# Designing a minibinder against a Marinomonas VOC domain-containing protein

The target was a VOC domain-containing protein from Marinomonas: MIKRFDGMVLTVSDVVRSQAFYKTVFNMEPITEGSCKGVRFEEQTIWLQSIGEELRHHALEGASHIVLLTILPPETLSEHFQSLQVELLEPPKDQGTFVMFLMHDLDRNLIAVKSLKQDD

The binder started as: GRPEVDKPVFPLPPPGVRILAALMWREDSEAAVDRTKDFLLAQGYEVVKRRSPRQVKLRSPDGVNAIVAYDPADGELYLIFYRN

Modelled complex:
């Protein structure tokens, strides 16, 4: 069987804890397909592999950079992250069209969330 | 046209929203917003709100919302289709 085809792979220390992180913070759905576990949102998949299951001999915690885009207004997104006590790496950066939120997951993988400014 | 997506766009839906498609491609200027808007108008969409020369929201007769937004920092045009 062909594994997922258009997903990315993140290296994590604990797959189940990472599934919970991505579900809680980003409302992604935990999935399991055979021996592979990950999270899914819309038609995108992020597969999660433990450090010991990693295919690359040099891939380590924090090797990946994820860019997420949301139409959730920046103020609402800021409140969401604050309520979950998500630590931002820097103050949200207003780039005109977007406000950029930068954070880590549980394993220091970099997550950039671009929030599209729009009217409510 | 509709160029291929140059990098992955990972849409995060707000509560009560279903993202139908999210596309991104490179454009040289914000003029692409109006070209994309005109394409959608030809498909039967109507403008709901224009936030700026860089961002417009449209809606189809059957309730599909579309946001067209240009990010000059990276030269990227976004087109997002969604329903409430």

Every structure and change in binding here was predicted by computer, not measured in the lab.

## The binder's loop and neighbouring strands

The first mutant, I19K with R54K, registered as probably neutral for predicted affinity. Binder Ile19 had rested against target Glu42, whereas lysine only grazed Glu42 and Glu43, despite their opposite charge. At binder position 54, either side chain just brushed target Thr97. The starting design stayed.

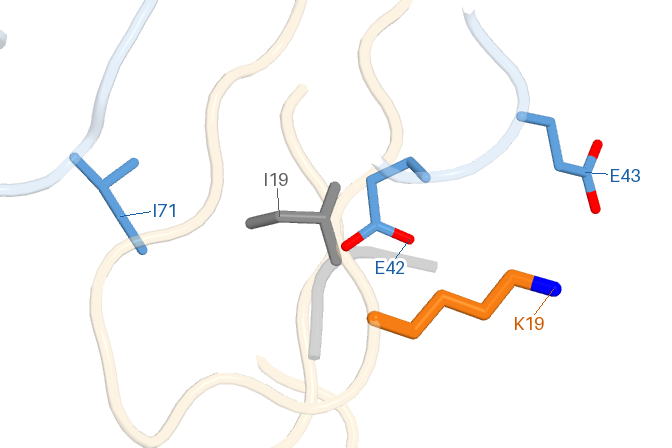
I19K is shown with the old side chain in gray, the new one in orange, and target Glu42, Glu43 and Ile71 in blue. These views use one predicted model apiece and draw its polar contacts as dashes; a bond that most other predictions lack is treated as absent in the text.

Once F10H was in place, the binder was predicted to bind more loosely. Phe10, in the binder's loop, had leaned on target Leu68 and made a backbone hydrogen bond with Leu69. Histidine gave no reliable pose, perhaps being too polar here, and was dropped.

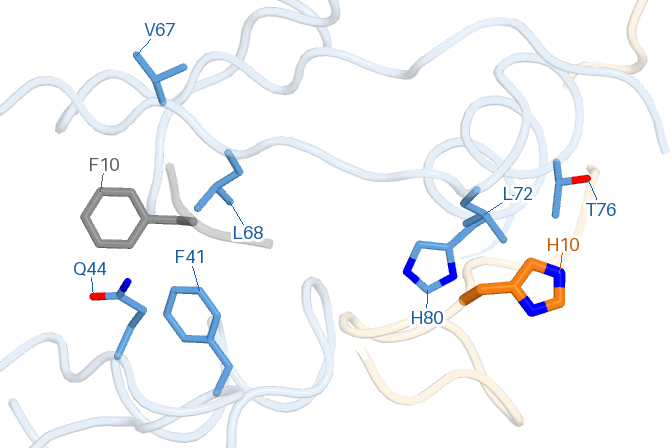
F10H is overlaid on the earlier pose, near target Phe41, Val67 and Leu68.

P13Q probably left the binder holding more tightly, according to the prediction. Pro13 had made no lasting contact, but glutamine lay against target Thr70 and hydrogen-bonded to it and to the backbone of Ile71. Its amide apparently supplied bonds that proline could not, and this became the best design so far.

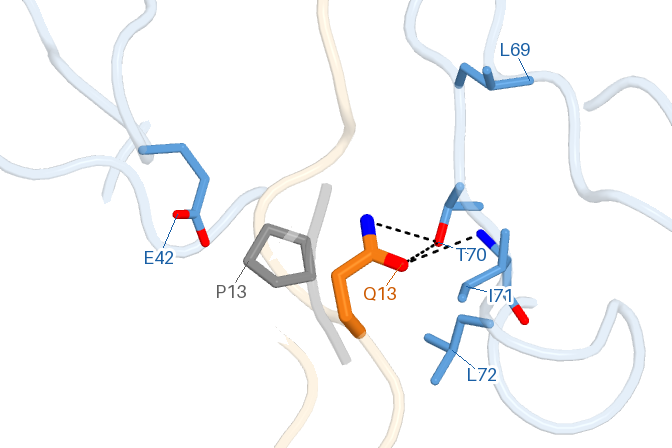
P13Q is shown beside target Leu69, Thr70 and Ile71.

After Y70W, predicted affinity was about level with the best design so far. Both residues at this binder strand position hydrogen-bonded to target Thr97 through their backbone, which may be why the ring mattered little. Tyrosine stayed.

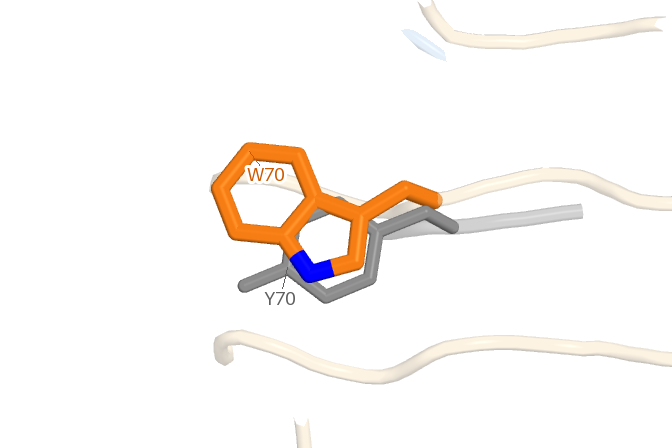
Y70W is shown with no target residue near enough to draw.

V9A with P14K signalled a likely loss of predicted affinity. In the binder's loop, Val9 had made a backbone hydrogen bond to target Gln44, and Pro14 had nestled against Ile71 and Leu72. The mutant could not be placed confidently and was discarded. Lysine may have suited that nonpolar patch poorly, though either replacement could have been responsible.

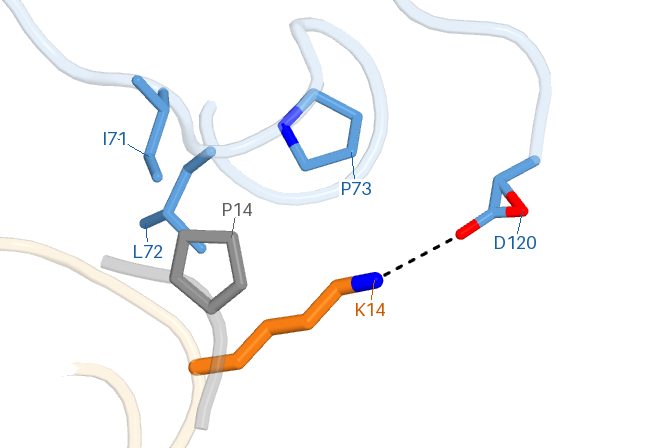
P14K is shown near target Ile71, Leu72 and Pro73.

## The strands facing target Phe98 and Lys114

With I67M and D71Y installed, modelled binding was far looser. Binder Ile67 had touched target Leu116, while Asp71 had met Phe98 and formed a salt bridge with Lys114. No dependable pose emerged, so losing that charge pair was only one plausible cause. Neither replacement was kept.

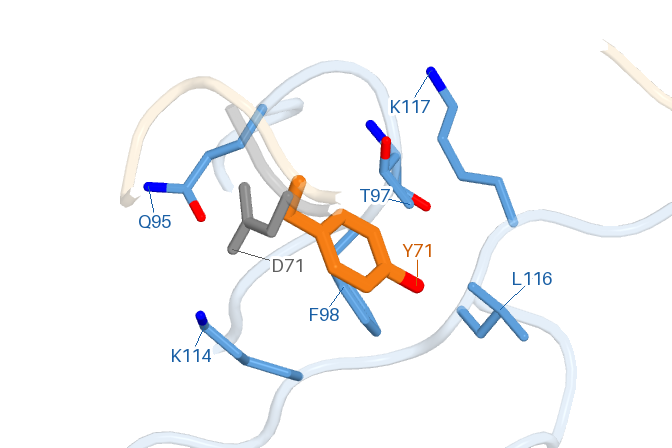
D71Y is overlaid on the earlier pose, near target Phe98, Lys114 and Leu116.

Y78H with I80V was expected to leave the binder much less tightly bound. Its Tyr78 had covered target Leu69 and Phe98 and hydrogen-bonded to Lys114, while its Ile80 had met Leu69 and Ile71. The smaller side chains may have underfilled this hydrophobic surface, but the pose was uncertain. Both were rejected.

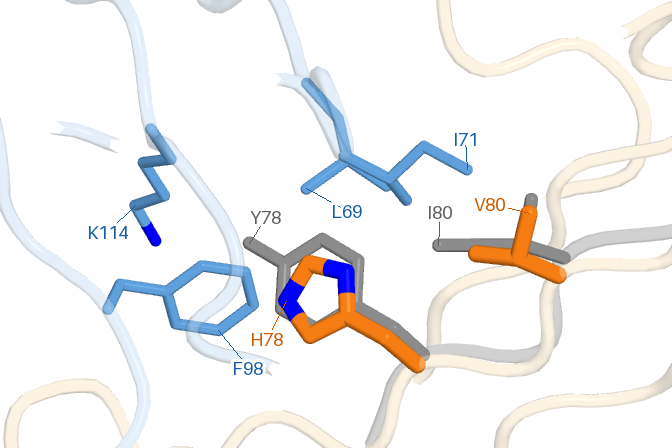
Y78H and I80V are shown with target Leu69, Ile71, Phe98 and Lys114.

## Along target Val67 to Leu72

After V9I and L12G, computed affinity fell far below the best design so far. Binder Val9 had bonded through its backbone to target Gln44, and Leu12 likewise to Thr70, its side chain now against Asn27 and His80. Glycine removes that side chain and loosens a loop, which might explain the lack of a convincing pose, though its effect was not isolated. The pair was dropped.

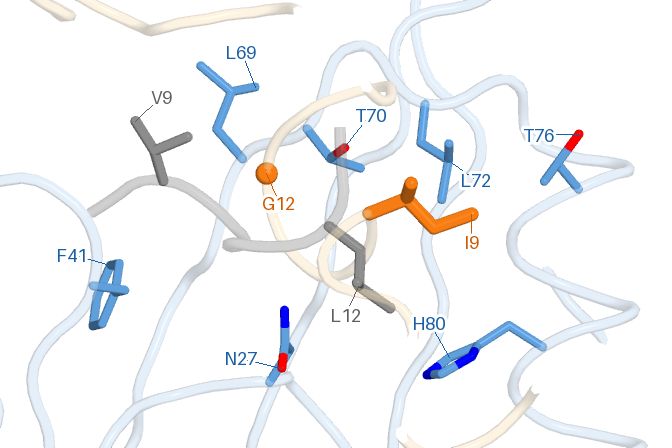
L12G and V9I are overlaid on the earlier pose, near target Asn27, Phe41, Thr70 and His80.

K7R with Y70L pointed to a gain in predicted affinity. Binder Lys7 had only skimmed target Gln44 and Val67, whereas arginine settled against Val67. Leu70 kept the backbone bond to target Thr97. Elsewhere, binder Val9, Ala69 and Asp71 picked up target Phe41, Phe98 and Gln95 respectively, while Tyr78 lost its hydrogen bond to target Lys114. Both replacements went forward, their contributions unseparated.

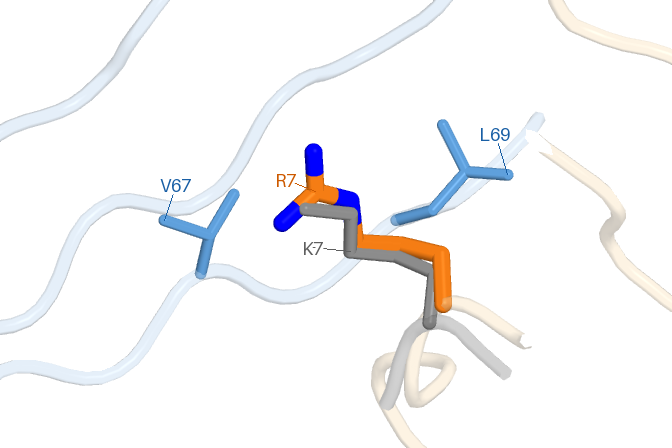
K7R is shown beside target Val67 and Leu69.

Once R7F and I80K were introduced, the binder was predicted to hold far more loosely. Its Arg7 had lain on target Val67, and its Ile80 on Leu69. Burying a lysine there could have been costly, but without a trustworthy pose the cause remained open. Neither was retained.

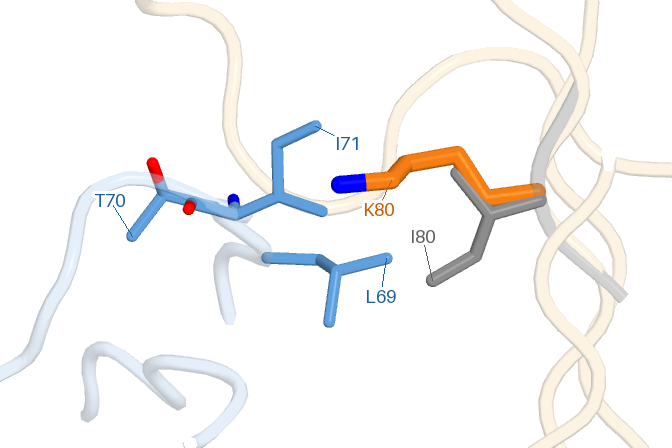
I80K is overlaid on the earlier pose, near target Leu69, Thr70 and Ile71.

F10L with Q13D probably left binding much weaker, as modelled. Binder Phe10 had by now reached target Phe26, Leu68, Thr70, Leu77, Phe81 and Val113; leucine retained only Phe26, Thr70 and the backbone bond with Leu69. Asp13 gave up glutamine's hydrogen bonds and brought a negative charge near target Glu42. Either change could have hurt, and both were dropped.

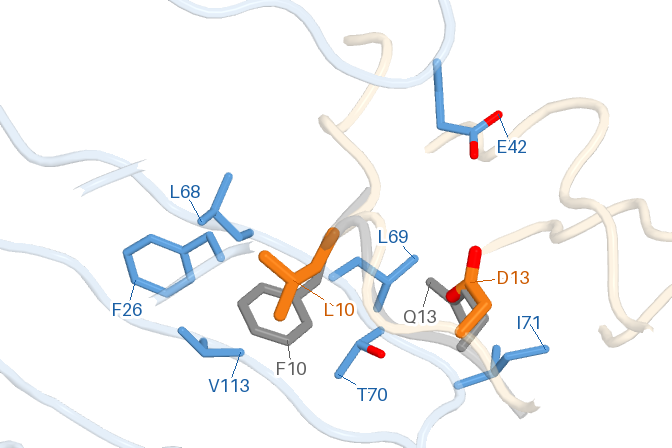
F10L and Q13D are shown with target Phe26, Glu42, Leu68 and Thr70.

After F10L with V17I, predicted affinity was far below the best design so far. Binder Leu10 held target Phe26, Leu68 and Thr70 but missed Leu77, Phe81 and Val113. Binder Val17 had sat against target Ile71, which isoleucine hardly reached. The pair was discarded, and suspicion fell on leucine, although it was never tested alone.

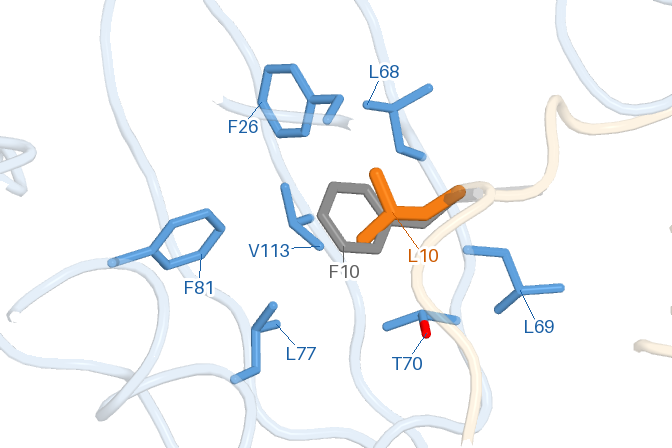
F10L is shown among target Phe26, Leu68, Leu77, Phe81 and Val113.

Q13H with L70M registered as a large loss in computed affinity. Binder Gln13 had hydrogen-bonded to target Thr70 and the backbones of Leu69 and Ile71; histidine merely grazed Glu42, Ile71 and Leu72. Binder Met70 preserved the backbone bond to target Thr97, making the missing amide the likelier cause. Neither went forward.

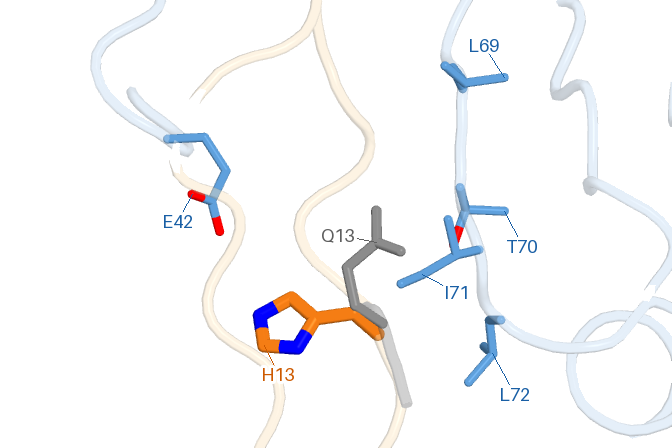
Q13H is shown near target Glu42, Thr70 and Ile71.

With F10I and R54L in place, the binder was predicted to bind more tightly. Its Leu54 pressed against target Thr97, which arginine had only brushed, and its Pro8 took over target Phe41 from Val9. Ile10 kept target Phe26, Leu68, Thr70 and the Leu69 backbone bond, much as leucine had, so those contacts did not explain the different outcome. Both replacements entered the best design so far, with neither credited alone.

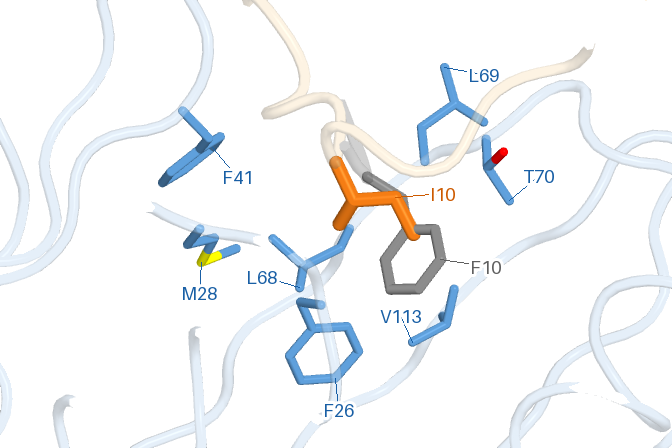
F10I is shown among target Phe26, Leu68, Leu69 and Thr70.

## The loop's flanks and the target's termini

L12I with R51Q probably left modelled binding about as tight. Binder Ile12 kept leucine's contacts with target Phe26, His80 and Thr70. Binder Gln51 traded a salt bridge with target Asp119 for a hydrogen bond to its backbone, possibly a fair exchange. The pair was not kept.

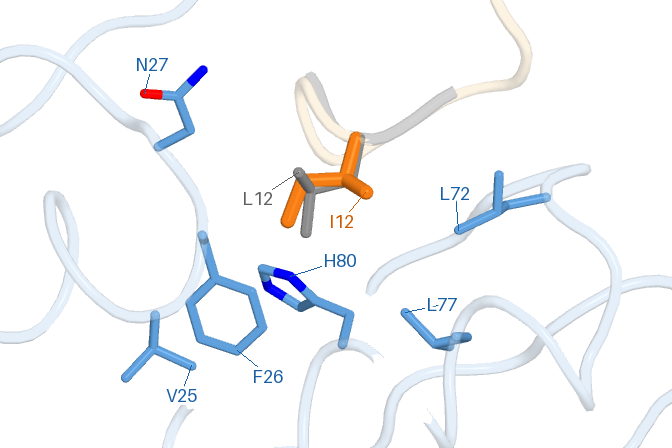
L12I is shown near target Phe26, Asn27 and His80.

After P14A, expected affinity fell far short of the best design so far. Binder Pro14 had fitted against target Ile71 and Leu72, and alanine yielded no reliable pose. The ring presumably provided both nonpolar contact and a constrained backbone. Proline stayed.

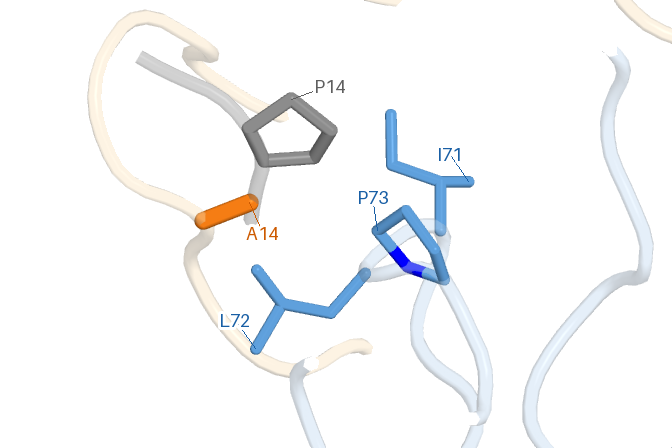
P14A is shown beside target Ile71, Leu72 and Pro73.

P11H with D74L signalled a steep drop in predicted affinity. Binder Pro11 had tucked against target Phe26, Asn27, Met28 and Phe41, whereas histidine made only glancing contacts. Binder Leu74 lost aspartate's hydrogen bond to target Gln95 and salt bridge with Lys114. Either loss could have mattered, and both replacements were rejected.

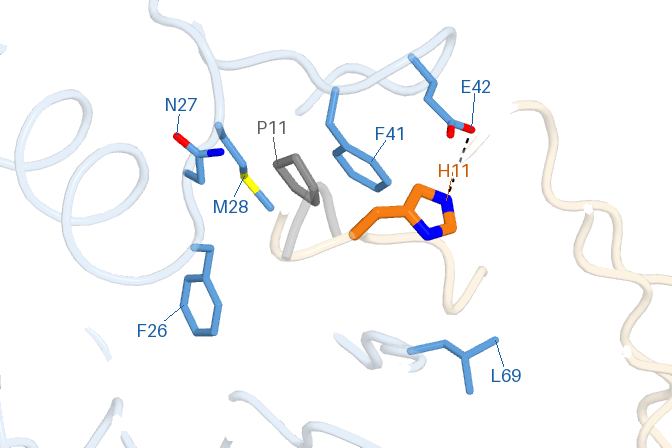
P11H is shown with target Phe26, Asn27, Met28 and Phe41.

Once D6Y and G75R were added, the binder was predicted to hold more tightly. Its Asp6 had lacked a steady partner, but tyrosine lay against target Arg4, a pairing that often suits aromatic rings. Binder Val9 also regained target Phe41 from Pro8. Position 75 made no lasting contact either way, though an indirect contribution remained possible. Both replacements were kept.

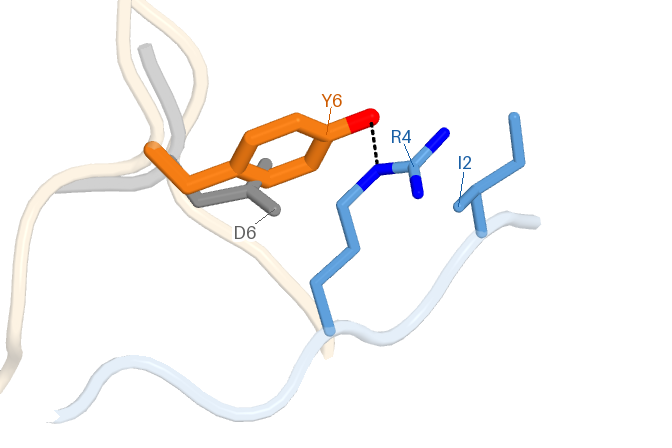
D6Y is shown near target Ile2 and Arg4.

## The whole interface

The best design overall carried D6Y, K7R, F10I, P13Q, R54L, Y70L and G75R, and was predicted to bind far better than the start: GRPEVYRPVIPLQPPGVRILAALMWREDSEAAVDRTKDFLLAQGYEVVKRRSPLQVKLRSPDGVNAIVALDPADRELYLIFYRN

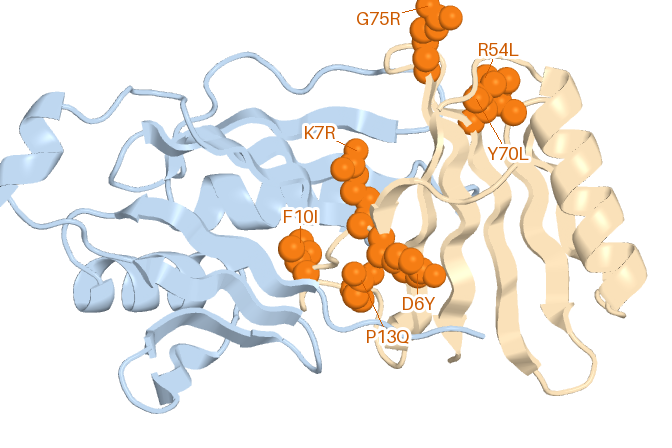
The final complex is shown with the target in pale blue, the binder in pale orange, and side chains differing from the start as orange spheres.

So what did this target want? The predictions favored a binder loop that paired its backbone with target Leu69 and offered nonpolar side chains nearby: Ile10 or Phe10, Pro11, leucine or isoleucine at 12, and Pro14 against target Ile71 and Leu72. Binder Gln13 added hydrogen bonds around target Thr70, the only gain traced to a single replacement.

Across the binder's strands and turns, they favored bulky Tyr78 and Ile80 over target Leu69, Ile71 and Phe98, and acidic Asp71, Asp74 and Glu76 around target Lys114. Binder Tyr6, Arg7 and Leu54 added contacts with target Arg4, Val67 and Thr97, each as part of a favorable pair, while binder position 70 engaged through its backbone.

The predictions argued directly against histidine at binder position 10 and alanine at 14. On the less certain evidence of paired replacements, they also disfavored leucine at 10, glycine at 12, replacing Pro11 or Gln13, shrinking or charging the hydrophobic strand residues, and removing the acids facing target Lys114.